# Swaps in a nanobody against a Streptococcus SMI1/KNR4 family protein

The target is an SMI1/KNR4 family protein from Streptococcus: MSIITFEHSFFTYPQQIKSLISEGLVDFGAWYLMNDEQTSRRFEGLQTRYPDRRLYPFAKRDDNDDIACFDGSDNTTVHVIHDFANSGWEQKEIFPNIDAWLEYAEECNLQNESS

The starting nanobody, numbered sequentially rather than by an antibody scheme, is: EVKLVESGGGLVQPGGSLRLSCAASGFTVSTSVNAWYRQTPGKQRDLVADIFSPSNIGYGDSVKGRFTISRDNTKNTVYLQMNSLKPEDTAVYYCTAAPNPEYFYDDYSKSWGQGTQVTVSS

Co-folded model of the target and the binder:
């Protein structure tokens, strides 16, 4: 039996993210949306490193180990974590939903363009 | 040889309870990622519950609050306690094990049982 790599989890990613990926609109300058293979590998790594959190990753920074994730406890809140930090020290920022994170990611891109 | 054997299925009335067991041999359940799936004829199998650690457990929306996944490490066994059963819970239930979290999506590293039938009949 084959398990669809990303659909093994109980989380369905928002259509906004799926649409961006399918249209190839994945480069936000500082942030980059991950494909299914990258997402699956990162999910497994996050479950190993932070076993007490259910995190569904979807984007990574180009310049560090920061990862944007949906929080599996509510399936809506977006967390930015510093991956590979010691457990309990990884949390950086919280966004109330994907729209708020997308606005932040776009703002990061505009800052990169003006520097 | 890695082997998973499900048991505990049967016929039960709506509102009843069953406990499914998944006895493992050839590996240790406490260091694996375990899950229960179910499948009805003509449909794809559905993920019902998973356990990555005692504090990281997931449930499908249709079973949340009614089903409980657990492990008994002394018996090397994974359980699915099913309460408040409904006719739509009728399916063949399969347990699975991935040997560690880093291979969770690797089909070649994942083991499947042969399944146990649960029938909820009004």

None of these binders has been made or assayed, so every structure and binding effect here is a prediction.

## The CDR2 and CDR3 loops

We begin in the binder's CDR3 with E102->R + Y105->S + D107->L, and the predicted effect on binding is unfavorable. The swaps remove two acids and an aromatic ring and add a positive charge. Neither this mutant nor its parent, the best design so far, docks reliably, so contacts cannot explain the difference.

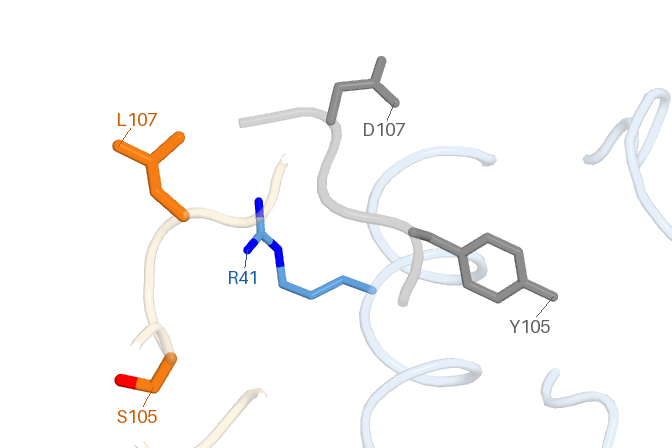
Y105->S and D107->L are shown with target R41, the parent superposed on the mutant's pose, with old side chains gray, new ones orange and target residues blue. Throughout, dashed lines are the polar contacts of just the one model drawn; a bond that most other predictions lack is treated as absent in the text.

Consider G58->A, in CDR2. Relative to the parent, predicted affinity is lowered. Alanine adds a methyl group and restricts the backbone, but with no trustworthy placement for either binder, we cannot tell whether that is the cause.

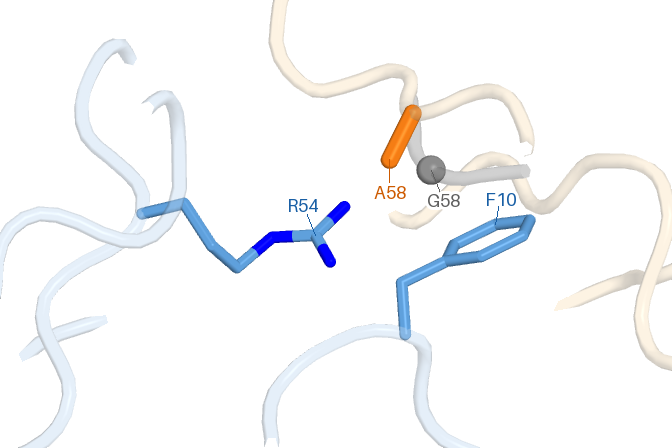
G58->A is shown with target F10 and R54.

In the modelled complex, D50->Y + F52->D + Y105->S is an affinity-reducing change. CDR2 effectively exchanges the positions of an acid and an aromatic ring, while CDR3 loses a ring. The docking remains uncertain, and no single swap can be blamed.

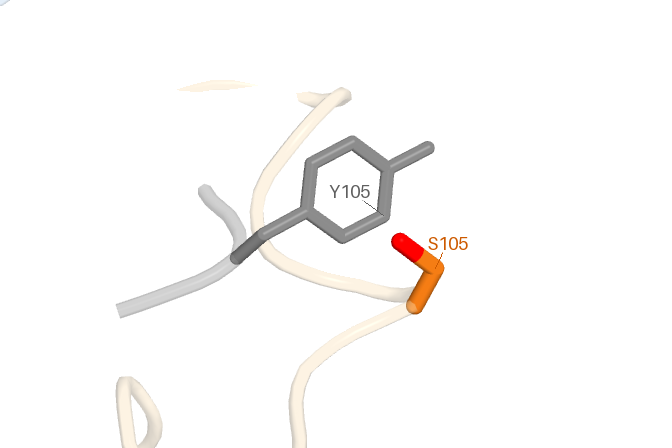
Y105->S is shown with the parent superposed on the mutant's pose and no target residue close enough to draw.

Next is P101->T in CDR3, whose predicted binding is about on par with the parent's. Threonine frees the backbone from the proline ring and just grazes target T48, whereas the proline could not be placed with confidence. That brings no clear benefit, so proline stays.

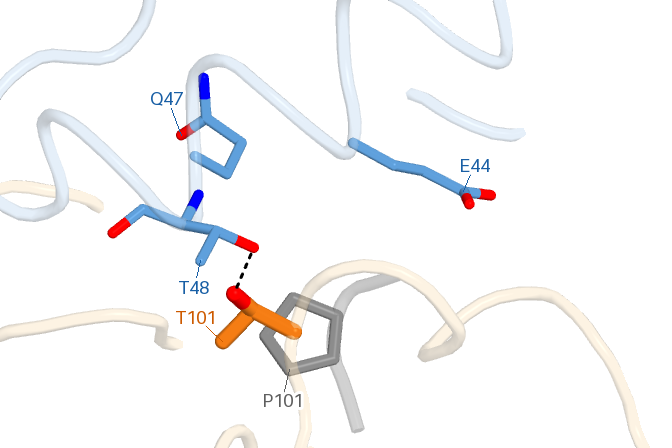
P101->T is shown with target E44, Q47 and T48.

The sequence containing F104->R is predicted to bind more loosely. A hydrophobic ring in CDR3 becomes a flexible cation, which might remove useful packing surface, though neither model is settled enough to show it.

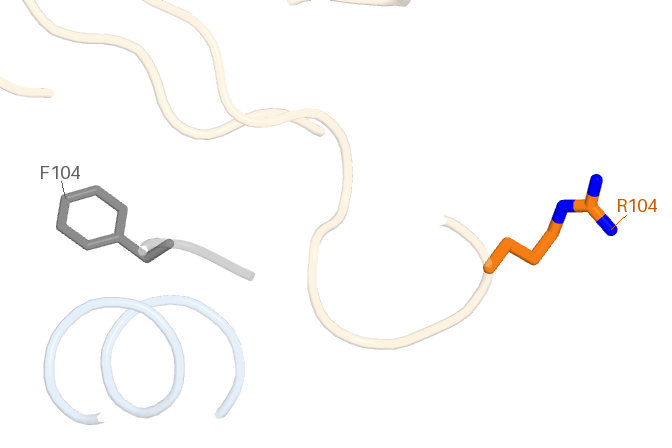
F104->R is shown with the parent overlaid on the mutant's pose and no target residue within drawing range.

With D50->A in place, the binder is expected to underperform the parent. The swap strips a carboxylate from CDR2, which suggests the acid is useful, but there is no dependable complex in which to find its partner. The starting sequence remains the parent.

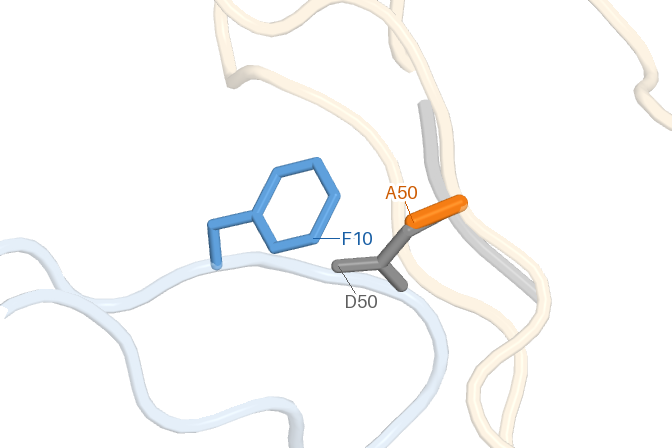
D50->A is shown with target F10, the parent overlaid on the mutant's pose.

For G58->I + Y105->G + D107->E, the computed effect on binding is unfavorable. CDR2 gains a branched side chain, while CDR3 trades a ring for flexibility and lengthens an acid. Again the binder finds no convincing position, leaving the cause open.

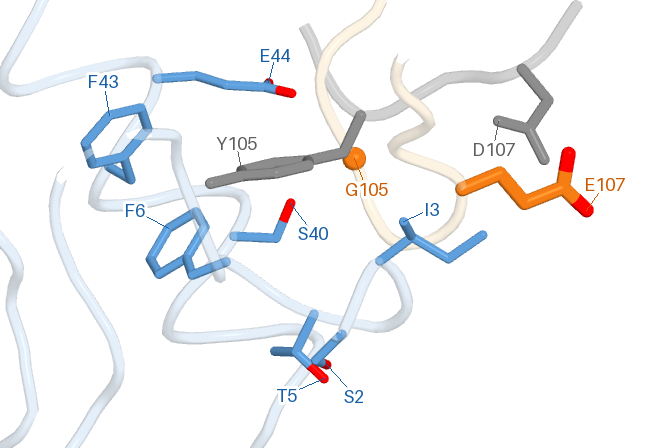
Y105->G and D107->E are shown with target residues including F6, S40, F43 and E44.

## Around the middle of CDR2

Take S55->R. Predicted affinity rises relative to the parent. Where there was no reliable docking, binder R55 now rests against D52 in a target loop. A long cationic side chain plausibly suits this acidic spot, although the modelled contact is packing, with no salt bridge evident. This mutant becomes the parent.

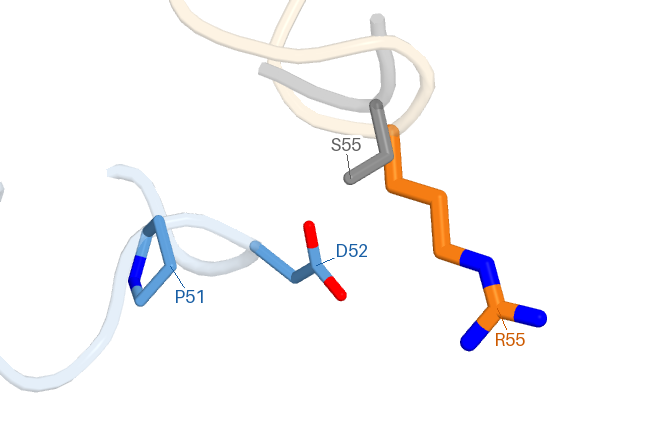
S55->R is shown with target P51 and D52.

The combination F52->Q + N56->W + E102->K is predicted to reduce affinity sharply. In the parent, binder F52 lies against target F43, Q47 and R54. Binder N56 hydrogen-bonds to target Q47 and R54 and to the backbone of P51 and R53, while packing against D52 and R54. Binder E102 sits near the like-charged target E44, so lysine might seem helpful there.

Yet the mutant no longer docks reliably. Losing the ring and the asparagine's hydrogen bonds could outweigh any electrostatic relief, but the three swaps cannot be separated here.

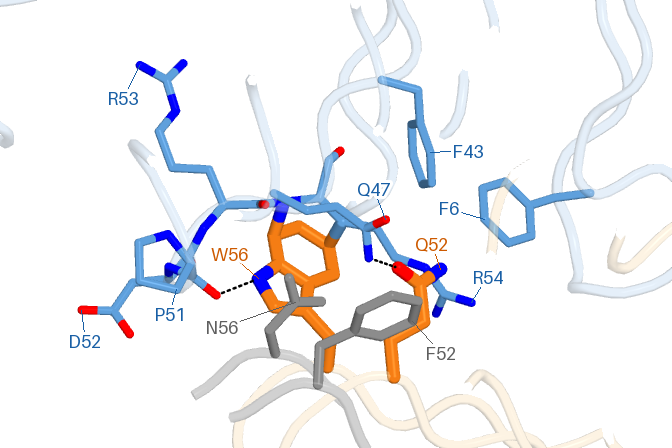
N56->W and F52->Q are shown with target residues including F43, Q47 and P51 through R54.

## CDR3 and the target helix

Turning to Y105->F, we find predicted binding stronger than the parent's. The tyrosine packs against target F6, H8 and F43. Phenylalanine keeps those neighbors, adds S40 and E44 on the target helix, and hydrogen-bonds to E44 through its own backbone. Only a hydroxyl has gone, so the ring probably settles better into this largely aromatic patch without a polar tip to accommodate. F105 is carried forward alongside R55.

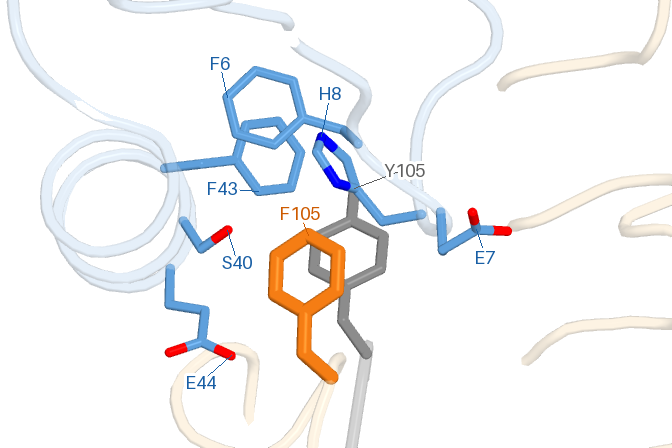
Y105->F is shown with target residues including F6, H8, S40, F43 and E44, the parent superposed on the mutant's pose.

The sequence carrying P101->E is expected to hold the target more loosely. Proline sits against target Q47 and T48, whereas glutamate only brushes E44 and T48, and the backbone hydrogen bond from binder F105 to target E44 disappears. Since threonine was tolerated here in the starting design, losing the proline ring may not be the whole problem. Bringing an acid toward target E44 is a likely part of it.

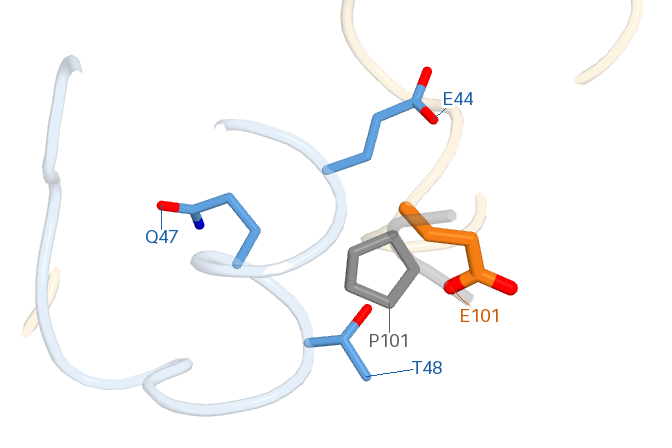
P101->E is shown with target E44, Q47 and T48.

With E102->M, the binder falls short of the parent in predicted affinity. The glutamate only skims target E44 and T48, and methionine packs properly against E44, which looks like a local gain. However, binder P101 loses target T48, and binder F105 loses both its packing against S40 and its backbone bond to E44. The cost seems to lie in how the rest of CDR3 sits, and E102 stays.

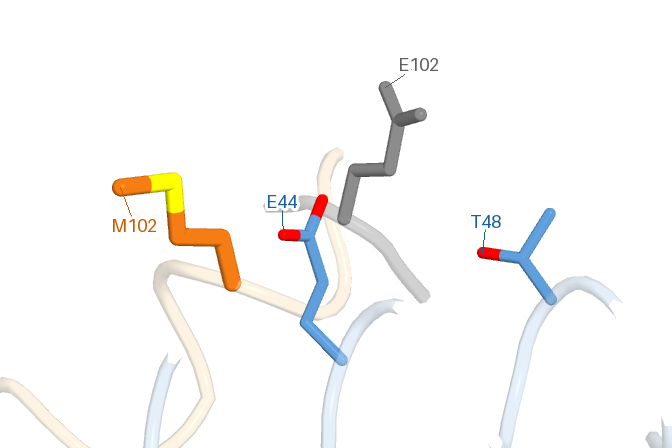
E102->M is shown with target E44 and T48.

## The surface around target F43 and R54

For N56->F, the predicted effect is strongly unfavorable. The parent's asparagine hydrogen-bonds to the backbone of target P51 and R53, bonds to R54, and packs against D52 and R54. A phenyl ring is bulkier and cannot replace those bonds, which probably explains why the mutant has no well-defined binding position.

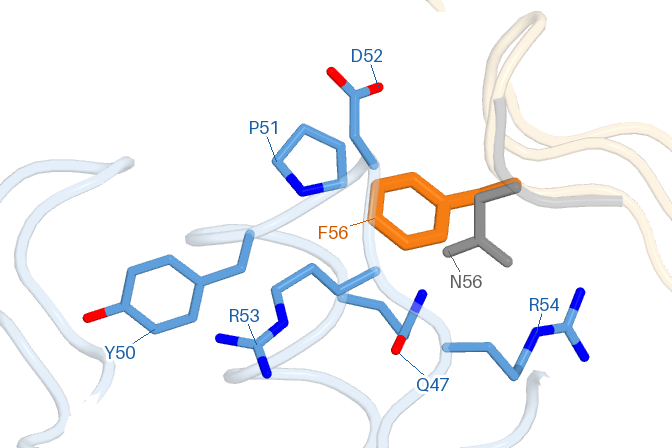
N56->F is shown with target Q47 and Y50 through R54, the mutant superposed on the parent's pose.

Now consider V33->I + F52->W + G58->A. Predicted affinity is raised greatly over the parent's. In CDR1, I33 reaches target F43, where valine made no consistent contact. Binder W52 keeps the phenylalanine's partners, target F43, Q47 and R54, adds Y56, and bonds to Q47 through its own backbone. Binder A58 packs against target F10, which glycine only grazed.

Elsewhere, binder N56 gains a backbone hydrogen bond to target R54, and binder P101 exchanges target T48 for F43 and E44, while binder F105 lets go of E44. Fuller packing on the target's aromatic residues is a reasonable explanation, but the credit belongs to the set, especially as G58->A alone was unfavorable in the starting design. All three swaps enter the parent.

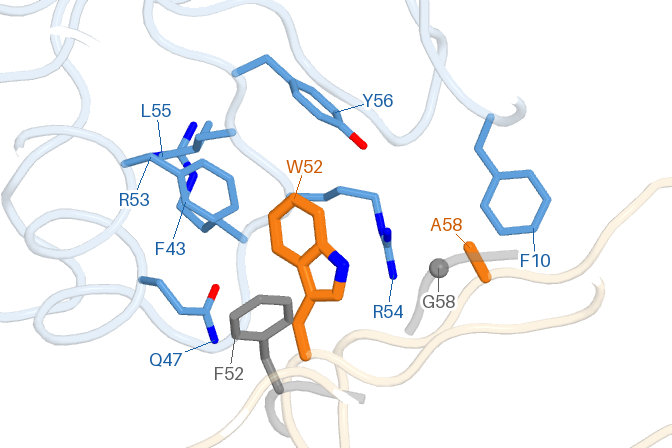
F52->W and G58->A are shown with target residues including F10, F43, Q47, R54 and Y56.

In the computed complex, N56->Y + I57->Y + F105->Y is a severely affinity-reducing change. The parent has N56 bonded into the target's P51 to R54 loop, I57 lightly touching target R54, and F105 against target F6, S40, F43 and Y56. With the three tyrosines, reliable docking is lost. The earlier phenylalanine result makes position 56 a suspect, though the other swaps may contribute.

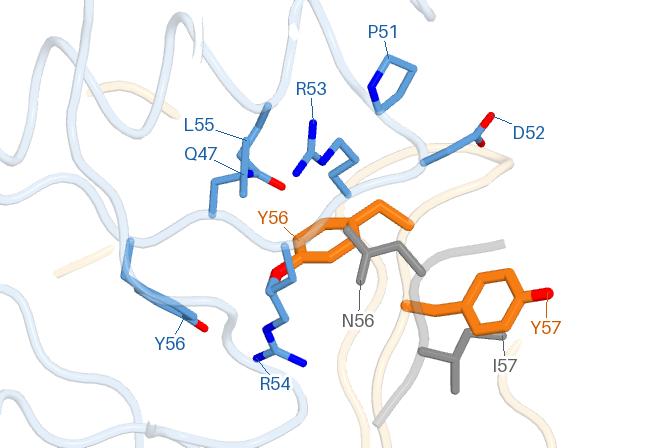
N56->Y and I57->Y are shown with target Q47 and P51 through Y56.

As for W52->L, its predicted binding is far weaker than the parent's. Leucine still meets target F43, Q47 and R54, but loses Y56 and the backbone bond to Q47. Binder I33 also comes off target F43, binder S53 loses its hydrogen bond to D52, and binder N56 loses its bond to the P51 backbone. New contacts from binder Y37 to target H8 and from binder N56 to target Q47 do not compensate. The broad indole appears both to cover this surface and to keep its neighbors in register.

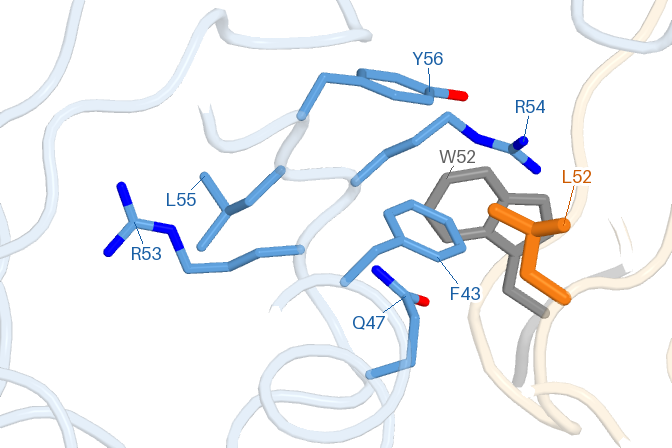
W52->L is shown with target F43, Q47 and R53 through Y56.

The sequence containing N56->W alone is predicted to bind much more loosely. The parent's hydrogen bonds to target P51, R53 and R54 give way to a complex that cannot be placed with confidence. Tryptophan can donate a hydrogen bond, but it presumably cannot fit where a compact amide both donates and accepts.

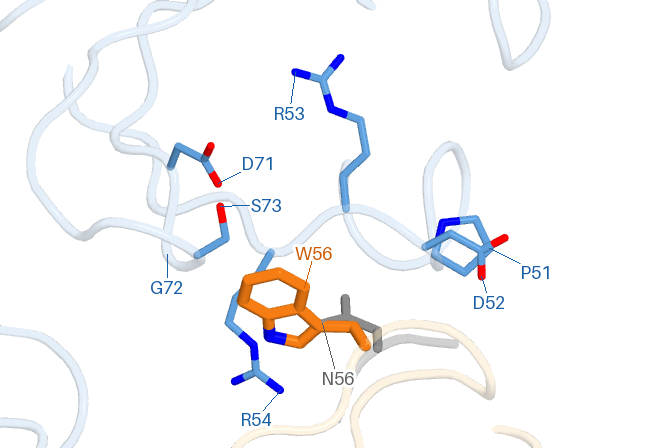
N56->W is shown with target P51 through R54 and D71 through S73, the mutant superposed on the parent's pose.

With F105->Y on its own, the binder is expected to underperform the parent by a wide margin. Tyrosine keeps target F6, S40 and F43 but trades Y56 for I4. Binder I33 loses target F43, binder W52 loses its backbone bond to Q47, and binder E102 leaves target S40 and sits near the like charge of E44. This agrees with the earlier swap in the opposite direction, and suggests that the hydroxyl displaces the ring and unsettles neighboring contacts.

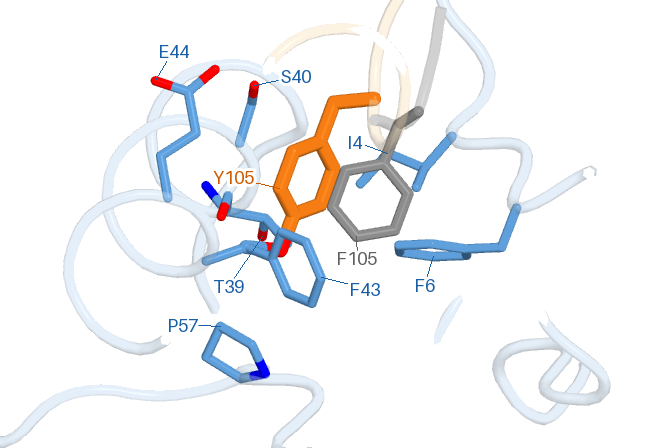
F105->Y is shown with target residues including I4, F6, S40, F43 and E44.

## The whole interface

The best design carries V33->I + F52->W + S55->R + G58->A + Y105->F. Its interface is modelled with confidence, and its predicted binding is far better than that of the starting nanobody.

Its sequence is: EVKLVESGGGLVQPGGSLRLSCAASGFTVSTSINAWYRQTPGKQRDLVADIWSPRNIAYGDSVKGRFTISRDNTKNTVYLQMNSLKPEDTAVYYCTAAPNPEYFFDDYSKSWGQGTQVTVSS

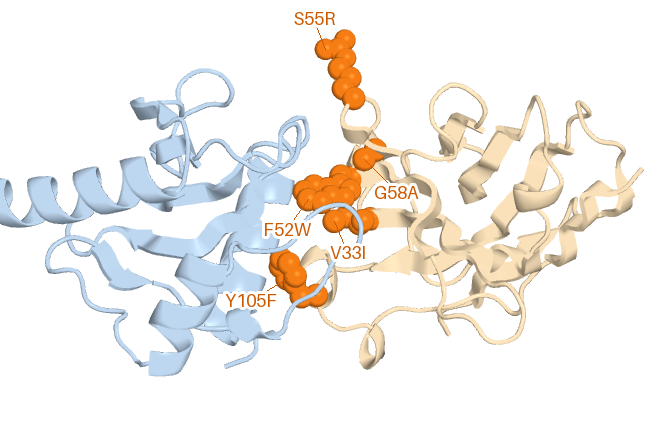
The whole complex is shown with the target pale blue, the binder pale orange and the side chains that differ from the start as orange spheres.

The predictions favor a binder that surrounds target F43 with hydrophobic side chains, here I33, W52, P101, F104 and F105, with the three aromatics also reaching target Y56. Position 52 does best with a broad ring, and position 105 with a ring lacking a hydroxyl. Binder A58 and framework L47 cover target F10, though the individual value of A58, like that of I33, is not established.

Against the target's P51 to R54 loop, they favor polar side chains: a compact asparagine at 56 bonding to the backbone, arginine at 55 against target D52, and serine at 53 bonding to P51 and D52. Binder D50 forms a salt bridge with target R54. That bridge and the packing of binder F104 may explain, in hindsight, why the early swaps at those positions fared poorly.

The predictions argue most strongly against aromatics at binder position 56, leucine at 52 and tyrosine at 105. They also disfavor removing the acid at 50, or placing glutamate at 101, methionine at 102 or arginine at 104.